# Minibinder contacts with a bacterial pyrophosphokinase

The target is bacterial 2-amino-4-hydroxy-6-hydroxymethyldihydropteridine pyrophosphokinase.

Target sequence: MSIAILSFGSNLGNKLQHIRNSILDIKSDKKIKILRYSNIYETEPIGVVGQNNFYNCVITIKTEYTSGELLQFLQSVEIKNGRTREYKWSPRTIDIDIIDFDRMILESEILTLPHPRMHERKFVLLPMKEVYPDYIHPKFNMDIDTMIDKITGQYCYNLNLENWYHE

Starting binder sequence: MENPFTALGKERRAREQLRPLMAAVRRSRGSAQGEADKRELREALGYLGRRLSQEFIREVLEVLQ

The two are predicted to dock like this:
Amino acid sequence: MSIAILSFGSNLGNKLQHIRNSILDIKSDKKIKILRYSNIYETEPIGVVGQNNFYNCVITIKTEYTSGELLQFLQSVEIKNGRTREYKWSPRTIDIDIIDFDRMILESEILTLPHPRMHERKFVLLPMKEVYPDYIHPKFNMDIDTMIDKITGQYCYNLNLENWYHE
Amino acid sequence: MENPFTALGKERRAREQLRPLMAAVRRSRGSAQGEADKRELREALGYLGRRLSQEFIREVLEVLQ
């Protein structure tokens, strides 16, 4: 069985419910066990004032899927929970990314692991600190605090919603 | 065909959506249309920015100056 780190984001409609619904679909799958949930973080869109903020969280899972199979499964979850036509720039109400899979370094046509931008994103790293505090980036050999310290100008704060992932 | 659900697929699609808006701003700089083009680019960046590298975000912000 493999350990993976998944990131969730939503900025349209009932943001919390979109994240909850996606997690329910993941939790119900027979090949996945959710190990830890972060809290919900609220982040401002980059470079813009007055747009809706994002809700973000990170989970850790144990899974029988390969990284490619997990990607395909998560695509189906995004499609089921995701599309809206409200904004031409944001075709999805939920965005799910694989951040890490067994600390693999993989660069293929279909998948790059770890996520190529995870080290630049407080909305990944801050919640990730809750669910995998001892993580060392396998390519850069940096801990989470070191990666966070290199980021300037991103507003990302914990909403402190206890047990938000319960129905 | 590039899978649009991968990290790099999402990033490439976001860049492809922004590049025409950036070009429009460069062409219309210094005019009333230029301010309208900047507003559209800012809106797009707000929605798409989480999919981009910090390097590309800096490029967009330079165009908006």
């Amino acid at each position: 069985m493999s350990i993976a780190i998944l990131s969730f984001g939503s900025n349209l409609g009932n943001k919390l419910q979109h994240i909850r619904n996606s997690i329910l679909d993941i939790k119900s799958d027979k090949k996945i066990k959710i190990l830890r949930y972060s809290n919900i973080y609220e982040t401002e869109p980059i470079g813009v004032v007055g747009q809706n903020n994002f809700y973000n969280c990170v989970i850790t899972i144990k899974t029988e899927y390969t990284s490619g199979e997990l990607l395909q499964f998560l695509q189906s979850v995004e499609i089921k929970n995701g599309r809206t036509r409200e904004y031409k720039w944001s075709p999805r109400t939920i965005d799910i990314d694989i951040i890490d899979f067994d600390r693999m370094i993989l660069e293929s046509e279909i998948l790059t692991l770890p996520h190529p931008r995870m080290h630049e994103r407080k909305f990944v790293l801050l919640p990730m600190k809750e669910v995998y505090p001892d993580y060392i980036h396998p390519k850069f050999n940096m801990d989470i605090d070191t990666m966070i310290d290199k980021i300037t100008g991103q507003y990302c704060y914990n909403l402190n919603l206890e047990n938000w992932y319960h129905e | 065909m590039e899978n649009p659900f991968t990290a790099l697929g999402k990033e490439r699609r976001a860049r492809e959506q922004l590049r025409p808006l950036m070009a429009a701003v460069r062409r219309s700089r210094g005019s009333a249309q230029g301010e309208a083009d900047k507003r559209e680019l800012r809106e797009a960046l707000g929605y798409l920015g989480r999919r981009l590298s910090q390097e590309f975000i800096r490029e967009v912000l330079e165009v908006l100056q």

Every structure and outcome here is a computed prediction, not a laboratory measurement.

## The binder's N-terminal loop and helix 2

Trial 1. Are the binder replacements T6I and E40Q a predicted gain, loss or wash?

Result: A loss, so the starting sequence remains the working design. Binder T6 grazes target L71 and I110, while binder E40 forms a salt bridge with target K88 and rests against W89. Glutamine lacks the charge for that bridge, but the variant cannot be placed reliably, leaving the cause uncertain.

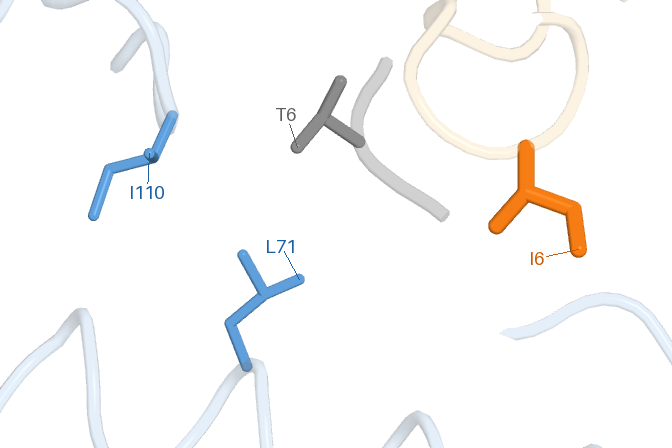
T6I overlaid on the earlier pose near target L71 and I110, with the old side chain gray, the new orange and target residues blue. Dashes in these pictures mark polar contacts in a single prediction; the description keeps to bonds found in a majority of the models.

Trial 2. How would A44N with G46T change the binder's engagement with the target?

Result: Predicted engagement weakens. Binder A44 lies against target W89, and binder G46 skims target P45, I46, V48, Q51 and F54. No dependable pose emerges to explain the loss.

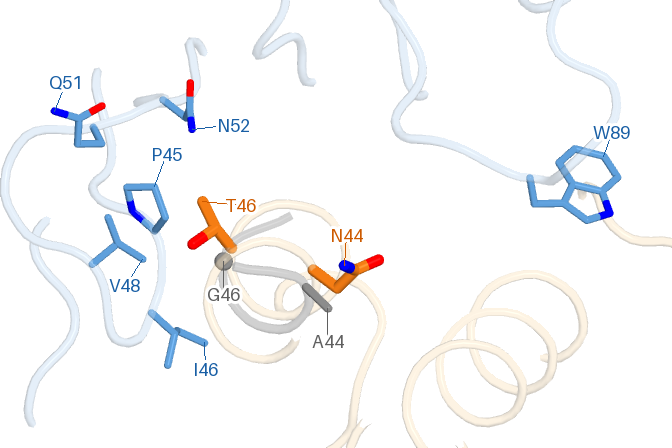
G46T and A44N with target P45, I46, V48, Q51 and W89.

Trial 3. With Y47P and S53N swapped in, does the binder hold on any differently?

Result: Yes, it is predicted to lose hold. Binder Y47 spreads across target N11, Q51, Y87, W89 and S90, whereas proline reaches only W89. Binder N53 meets target R117 as serine does. Losing the aromatic surface probably hurts, and proline may also strain helix 2.

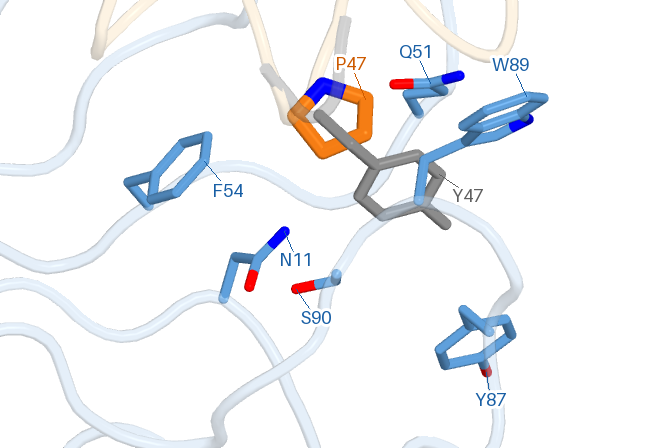
Y47P with target N11, Q51, Y87, W89 and S90.

Trial 4. Is Y47Q with L52D a predicted improvement over the working design?

Result: No, a step backward. The binder gives up its broad Y47 ring and gains a charge at loop position 52, where leucine brushes target R121. With the variant's placement uncertain, either replacement could be responsible.

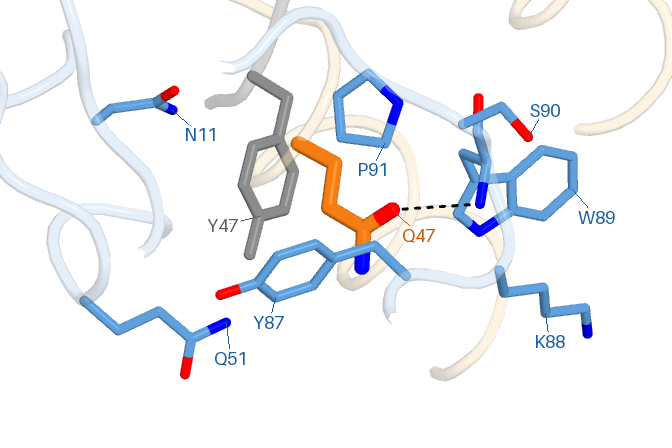
Y47Q with target N11, Q51, Y87 and W89.

## The surfaces around target P116, W89 and I110

Trial 5. Do L8V and L52F leave predicted binding unchanged?

Result: No, it goes down. Binder L8, in helix 1, leans on target P116. Valine is shorter and less suited to helices, while phenylalanine adds bulk near target R121, but there is no reliable pose to support either explanation.

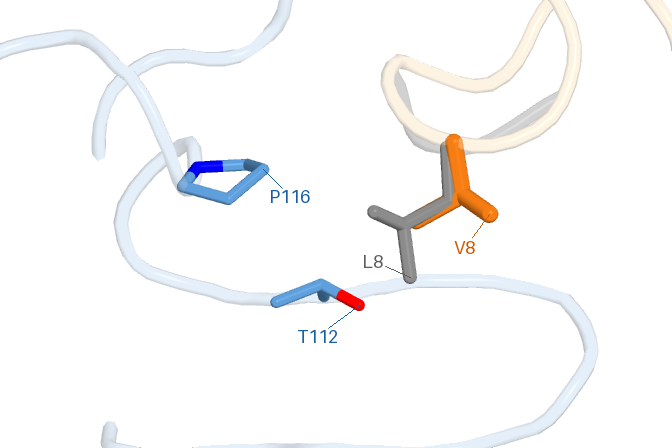
L8V with target T112 and P116.

Trial 6. A quick check on N3R with G46N: predicted gain, loss or wash?

Result: A wash, and neither is kept. Binder position 3 trades its hydrogen bond to target Q75 for a faint touch on E109, and binder N46 makes only light contact. Binder R50 gains a salt bridge to target D97 while some contacts with target Q51 disappear, changes that may cancel out.

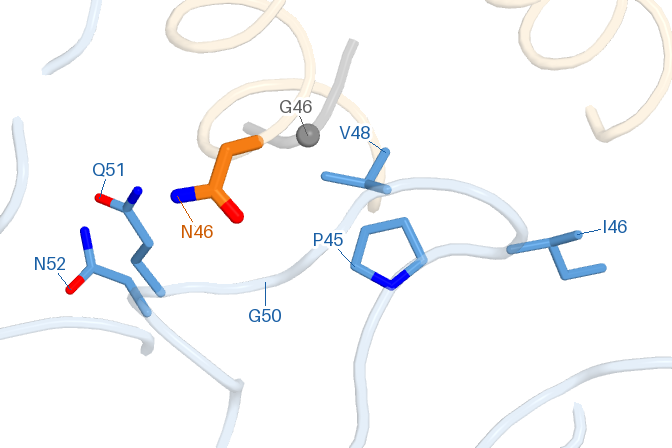
G46N with target P45, I46, V48, Q51 and N52.

Trial 7. How would A44G with Y47W change engagement?

Result: Predicted engagement is about the same, so the working design stays. Binder G44 scarcely reaches target W89, but binder W47 covers target N11, Q51, W89 and P91. This suggests that another aromatic ring can serve at position 47.

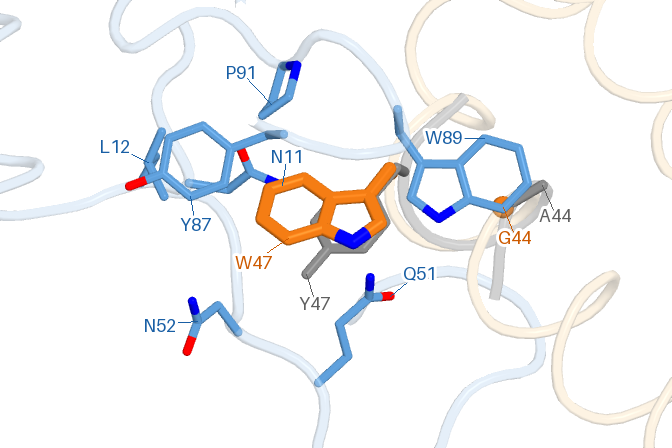
Y47W and A44G with target N11, Q51, Y87, W89 and P91.

Trial 8. Does swapping in A7S and A44I alter the binder's hold?

Result: Yes, its predicted hold loosens. Binder A7 sits against target H115 and P116, and binder A44 against target W89. Added polarity or branched bulk might disturb these fits, though the variant has no trustworthy pose to show it.

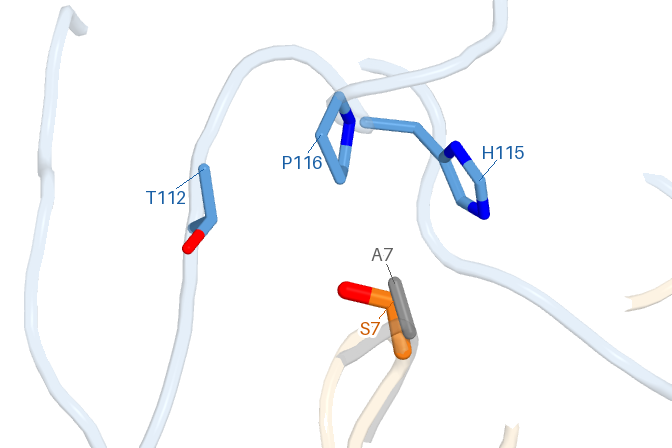
A7S with target T112, H115 and P116.

Trial 9. Does F5Y with T6S improve on the working design?

Result: Yes, predicted binding improves, and both replacements carry forward. Binder Y5 retains the ring's contacts with target Q75, I79 and R92, and binder S6 still grazes target L71 and I110. Nearby, binder N3 loses its hydrogen bond to target Q75 and settles against I110. The loop may sit better, but the contacts offer no clear explanation.

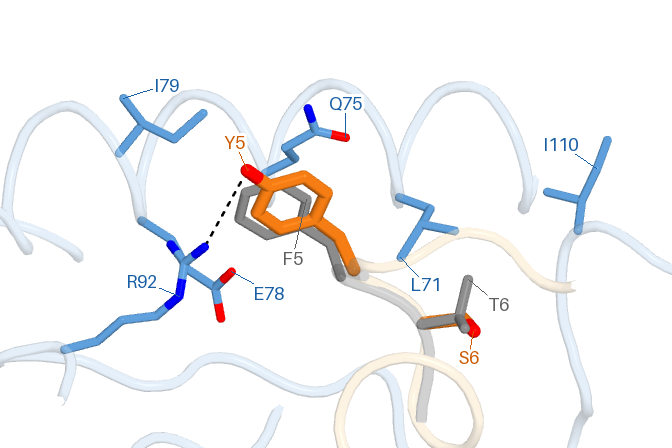
F5Y and T6S with target L71, Q75, I79, R92 and I110.

Trial 10. Do N3E and A7W leave predicted binding unchanged?

Result: No, it falls. Binder position 3 loses its contacts with target L71 and I110 and its backbone hydrogen bond to E109. Binder W7 still meets target H115 and P116, but binder L8 leaves that proline, perhaps displaced by the large ring.

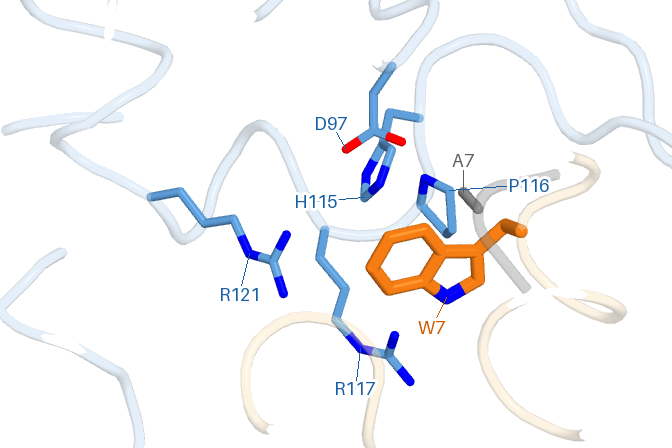
A7W with target H115, P116 and R117.

## Contacts along the binder's helices and at its N-terminus

Trial 11. K10R with E11P: predicted gain, loss or wash?

Result: A large loss. Binder K10 forms salt bridges with target E78, D95 and D97 and a hydrogen bond to the I96 backbone, while binder E11 pairs with target R117. The variant's position is unresolved. Arginine may fit the acidic cluster poorly, and proline removes a charge and could distort helix 1.

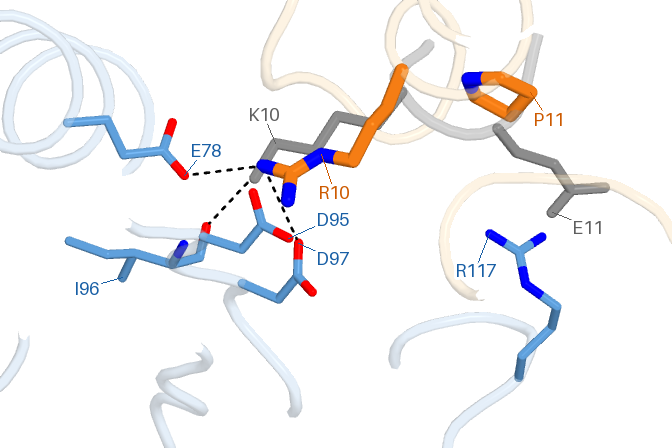
K10R and E11P with target E78, D95, I96, D97 and R117.

Trial 12. What would M1H with Q17F do to engagement?

Result: The pair weakens predicted engagement. Binder M1 and Q17 lightly touch target E109 and W89, respectively, and neither new residue makes a lasting contact. Binder L21 and E40 also leave target W89, suggesting that the packing around this ring is disturbed.

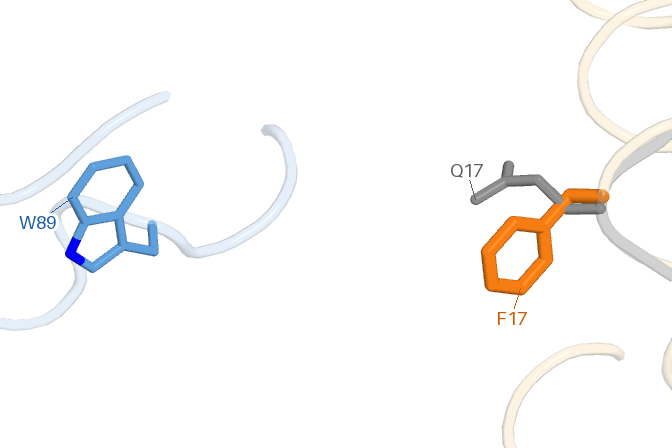
Q17F with target W89.

Trial 13. With E2L and R50K swapped in, does the binder hold on differently?

Result: Yes, it is predicted to hold better, and both join the working design. Binder position 2 still only brushes target E109, though binder M1 gains a backbone hydrogen bond there. Binder K50 stays against target F54 and F123, exchanging arginine's links to N56 and D95 for hydrogen bonds to T43 and the E44 backbone. A slimmer side chain may suit this site, but its effect is not isolated.

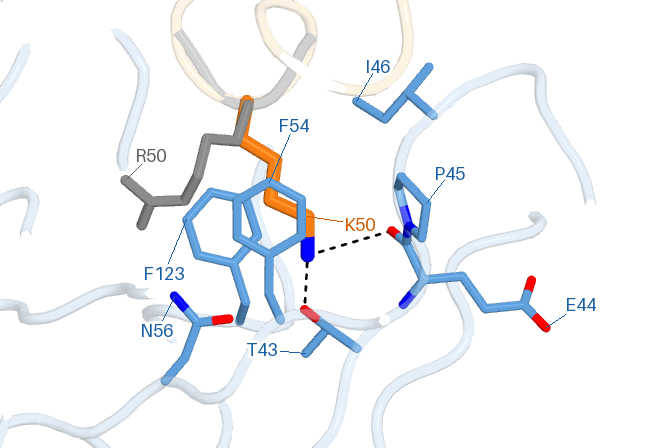
R50K with target T43, E44, F54, N56 and F123.

Trial 14. Is E11N with E43L a predicted improvement over the working design?

Result: No, a large step backward. Neutral binder N11 cannot keep the salt bridge to target R117. Binder position 43 gains contact with target Y87 and W89 but loses its backbone hydrogen bond to Q51. The missing charge pair is a plausible cause.

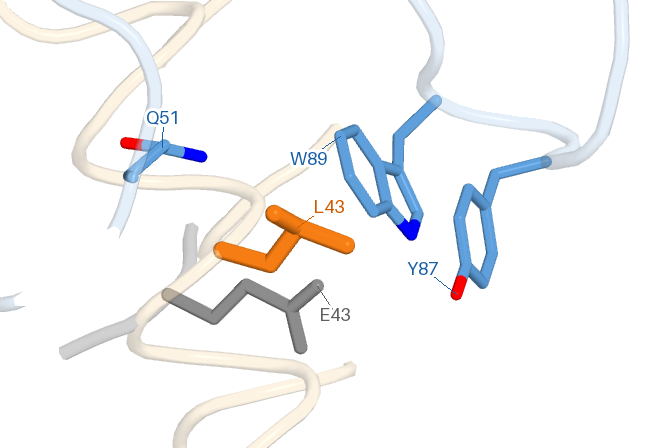
E43L with target Q51, Y87 and W89.

Trial 15. Do Q17E and K50Q leave predicted binding unchanged?

Result: No, it rises greatly, and both are kept. Binder E17 stays against target W89 but loses glutamine's hydrogen bond to that residue's backbone. Binder Q50 keeps contact with target F54, F123 and R121, and hydrogen-bonds to N56 in place of T43 and E44. A neutral amide may be easier to bury beside aromatic rings than a charge, although either replacement could drive the gain.

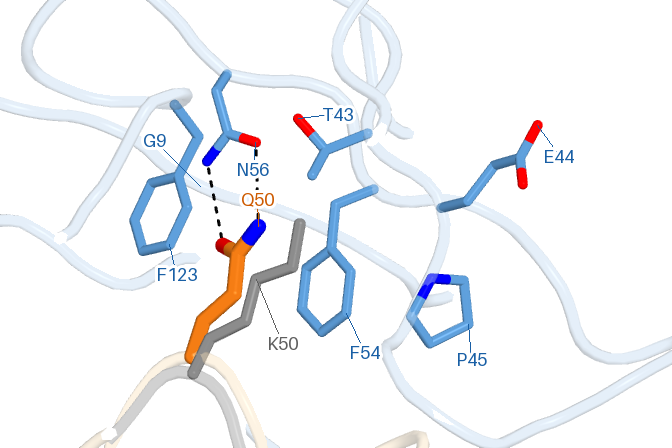
K50Q with target T43, E44, F54, N56 and F123.

## The charged patch around target D95 and R117

Trial 16. A quick check on E11D with R51K: predicted gain, loss or wash?

Result: A loss. Binder D11 preserves the salt bridge to target R117, but binder K51 loses arginine's bridge to target D95. Both charges are conserved, so reach and shape appear to matter too.

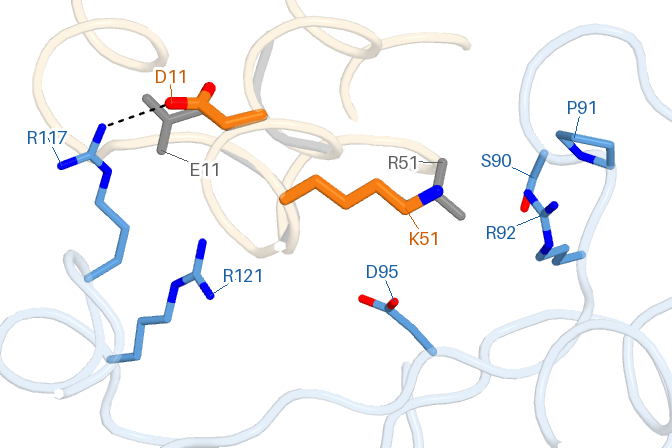
R51K and E11D with target R92, D95, R117 and R121.

Trial 17. How would L2A with E11A change engagement?

Result: Predicted engagement weakens sharply. Binder A11 cannot form the salt bridge to target R117. Binder A2 still grazes target E109, but binder M1 and N3 lose their backbone hydrogen bonds to it. Both the lost charge pair and the looser loop may contribute.

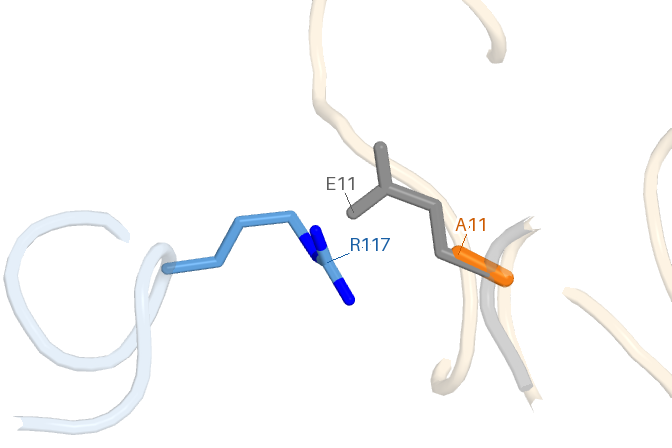
E11A with target R117.

Trial 18. Does swapping in R51Y and S53W alter the binder's hold?

Result: Yes, its predicted hold is far weaker. Binder Y51 touches target D95 without arginine's salt bridge. Binder W53 remains against target R117, while binder Q54 loses its packing with target E120. Aromatic bulk seems a poor substitute for charge pairing here.

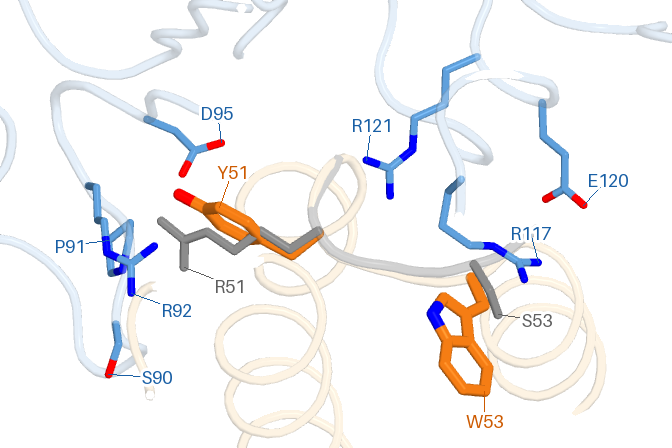
R51Y and S53W with target R92, D95, R117 and E120.

Trial 19. Is K10L with E43L a predicted improvement over the working design?

Result: No, a step backward. Binder L10 merely skims target R92, giving up lysine's bonds to E78, D95, I96 and D97. Binder L43 adds packing against target Q51 and W89, apparently too little to compensate.

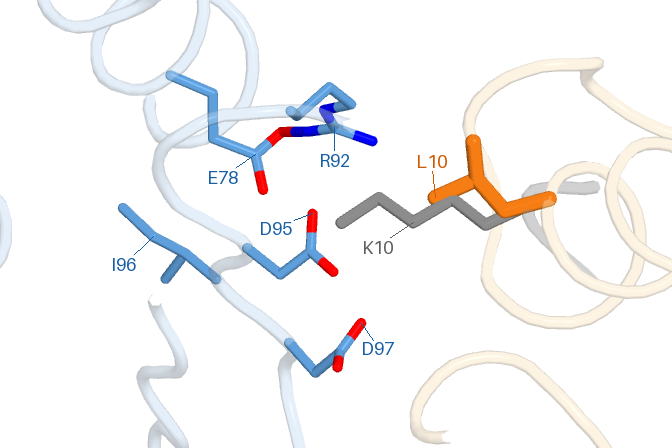
K10L with target E78, R92, D95, I96 and D97.

## The whole interface

The best design carries E2L, F5Y, T6S, Q17E and R50Q, the last reached through lysine. Its interface is modelled with confidence, and it is predicted to bind far better than the start.

Final binder sequence: MLNPYSALGKERRAREELRPLMAAVRRSRGSAQGEADKRELREALGYLGQRLSQEFIREVLEVLQ

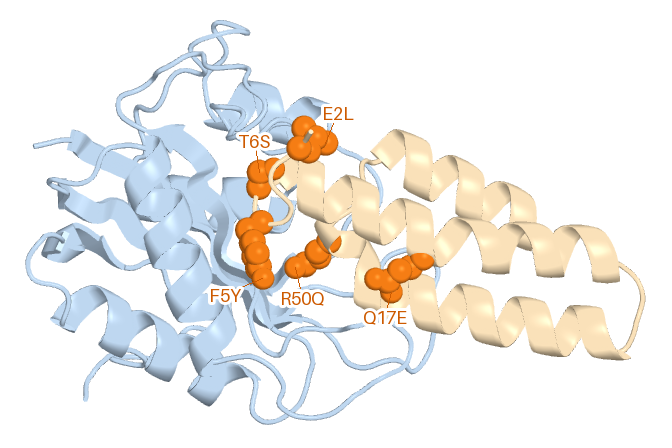
The final complex, with the target pale blue, the binder pale orange and side chains that differ from the start as orange spheres.

Because the replacements come in pairs, lessons about single positions are inferences. The predictions favor well-placed charges on the binder: K10 for target E78, D95 and D97, glutamate at 11 for target R117, and arginine at 51 for target D95. Every variant lacking an acid at position 11 fares far worse.

Around target W89, they favor an aromatic ring at binder position 47 and a small residue at 44, supported by binder E17, L21 and E40. The best design also places neutral, polar Q50 against target F54, F123 and N56. Binder A7 and L8 cover target P116, while in the loop binder N3 meets target E109 and I110, and binder Y5 meets target Q75, I79 and R92.

The predictions argue against removing the salt bridges at binder positions 10, 11 and 51, putting proline in the contacting helices, or adding large rings at 7, 17, 52 or 53. Even a replacement that preserves charge may lack the shape this target favors.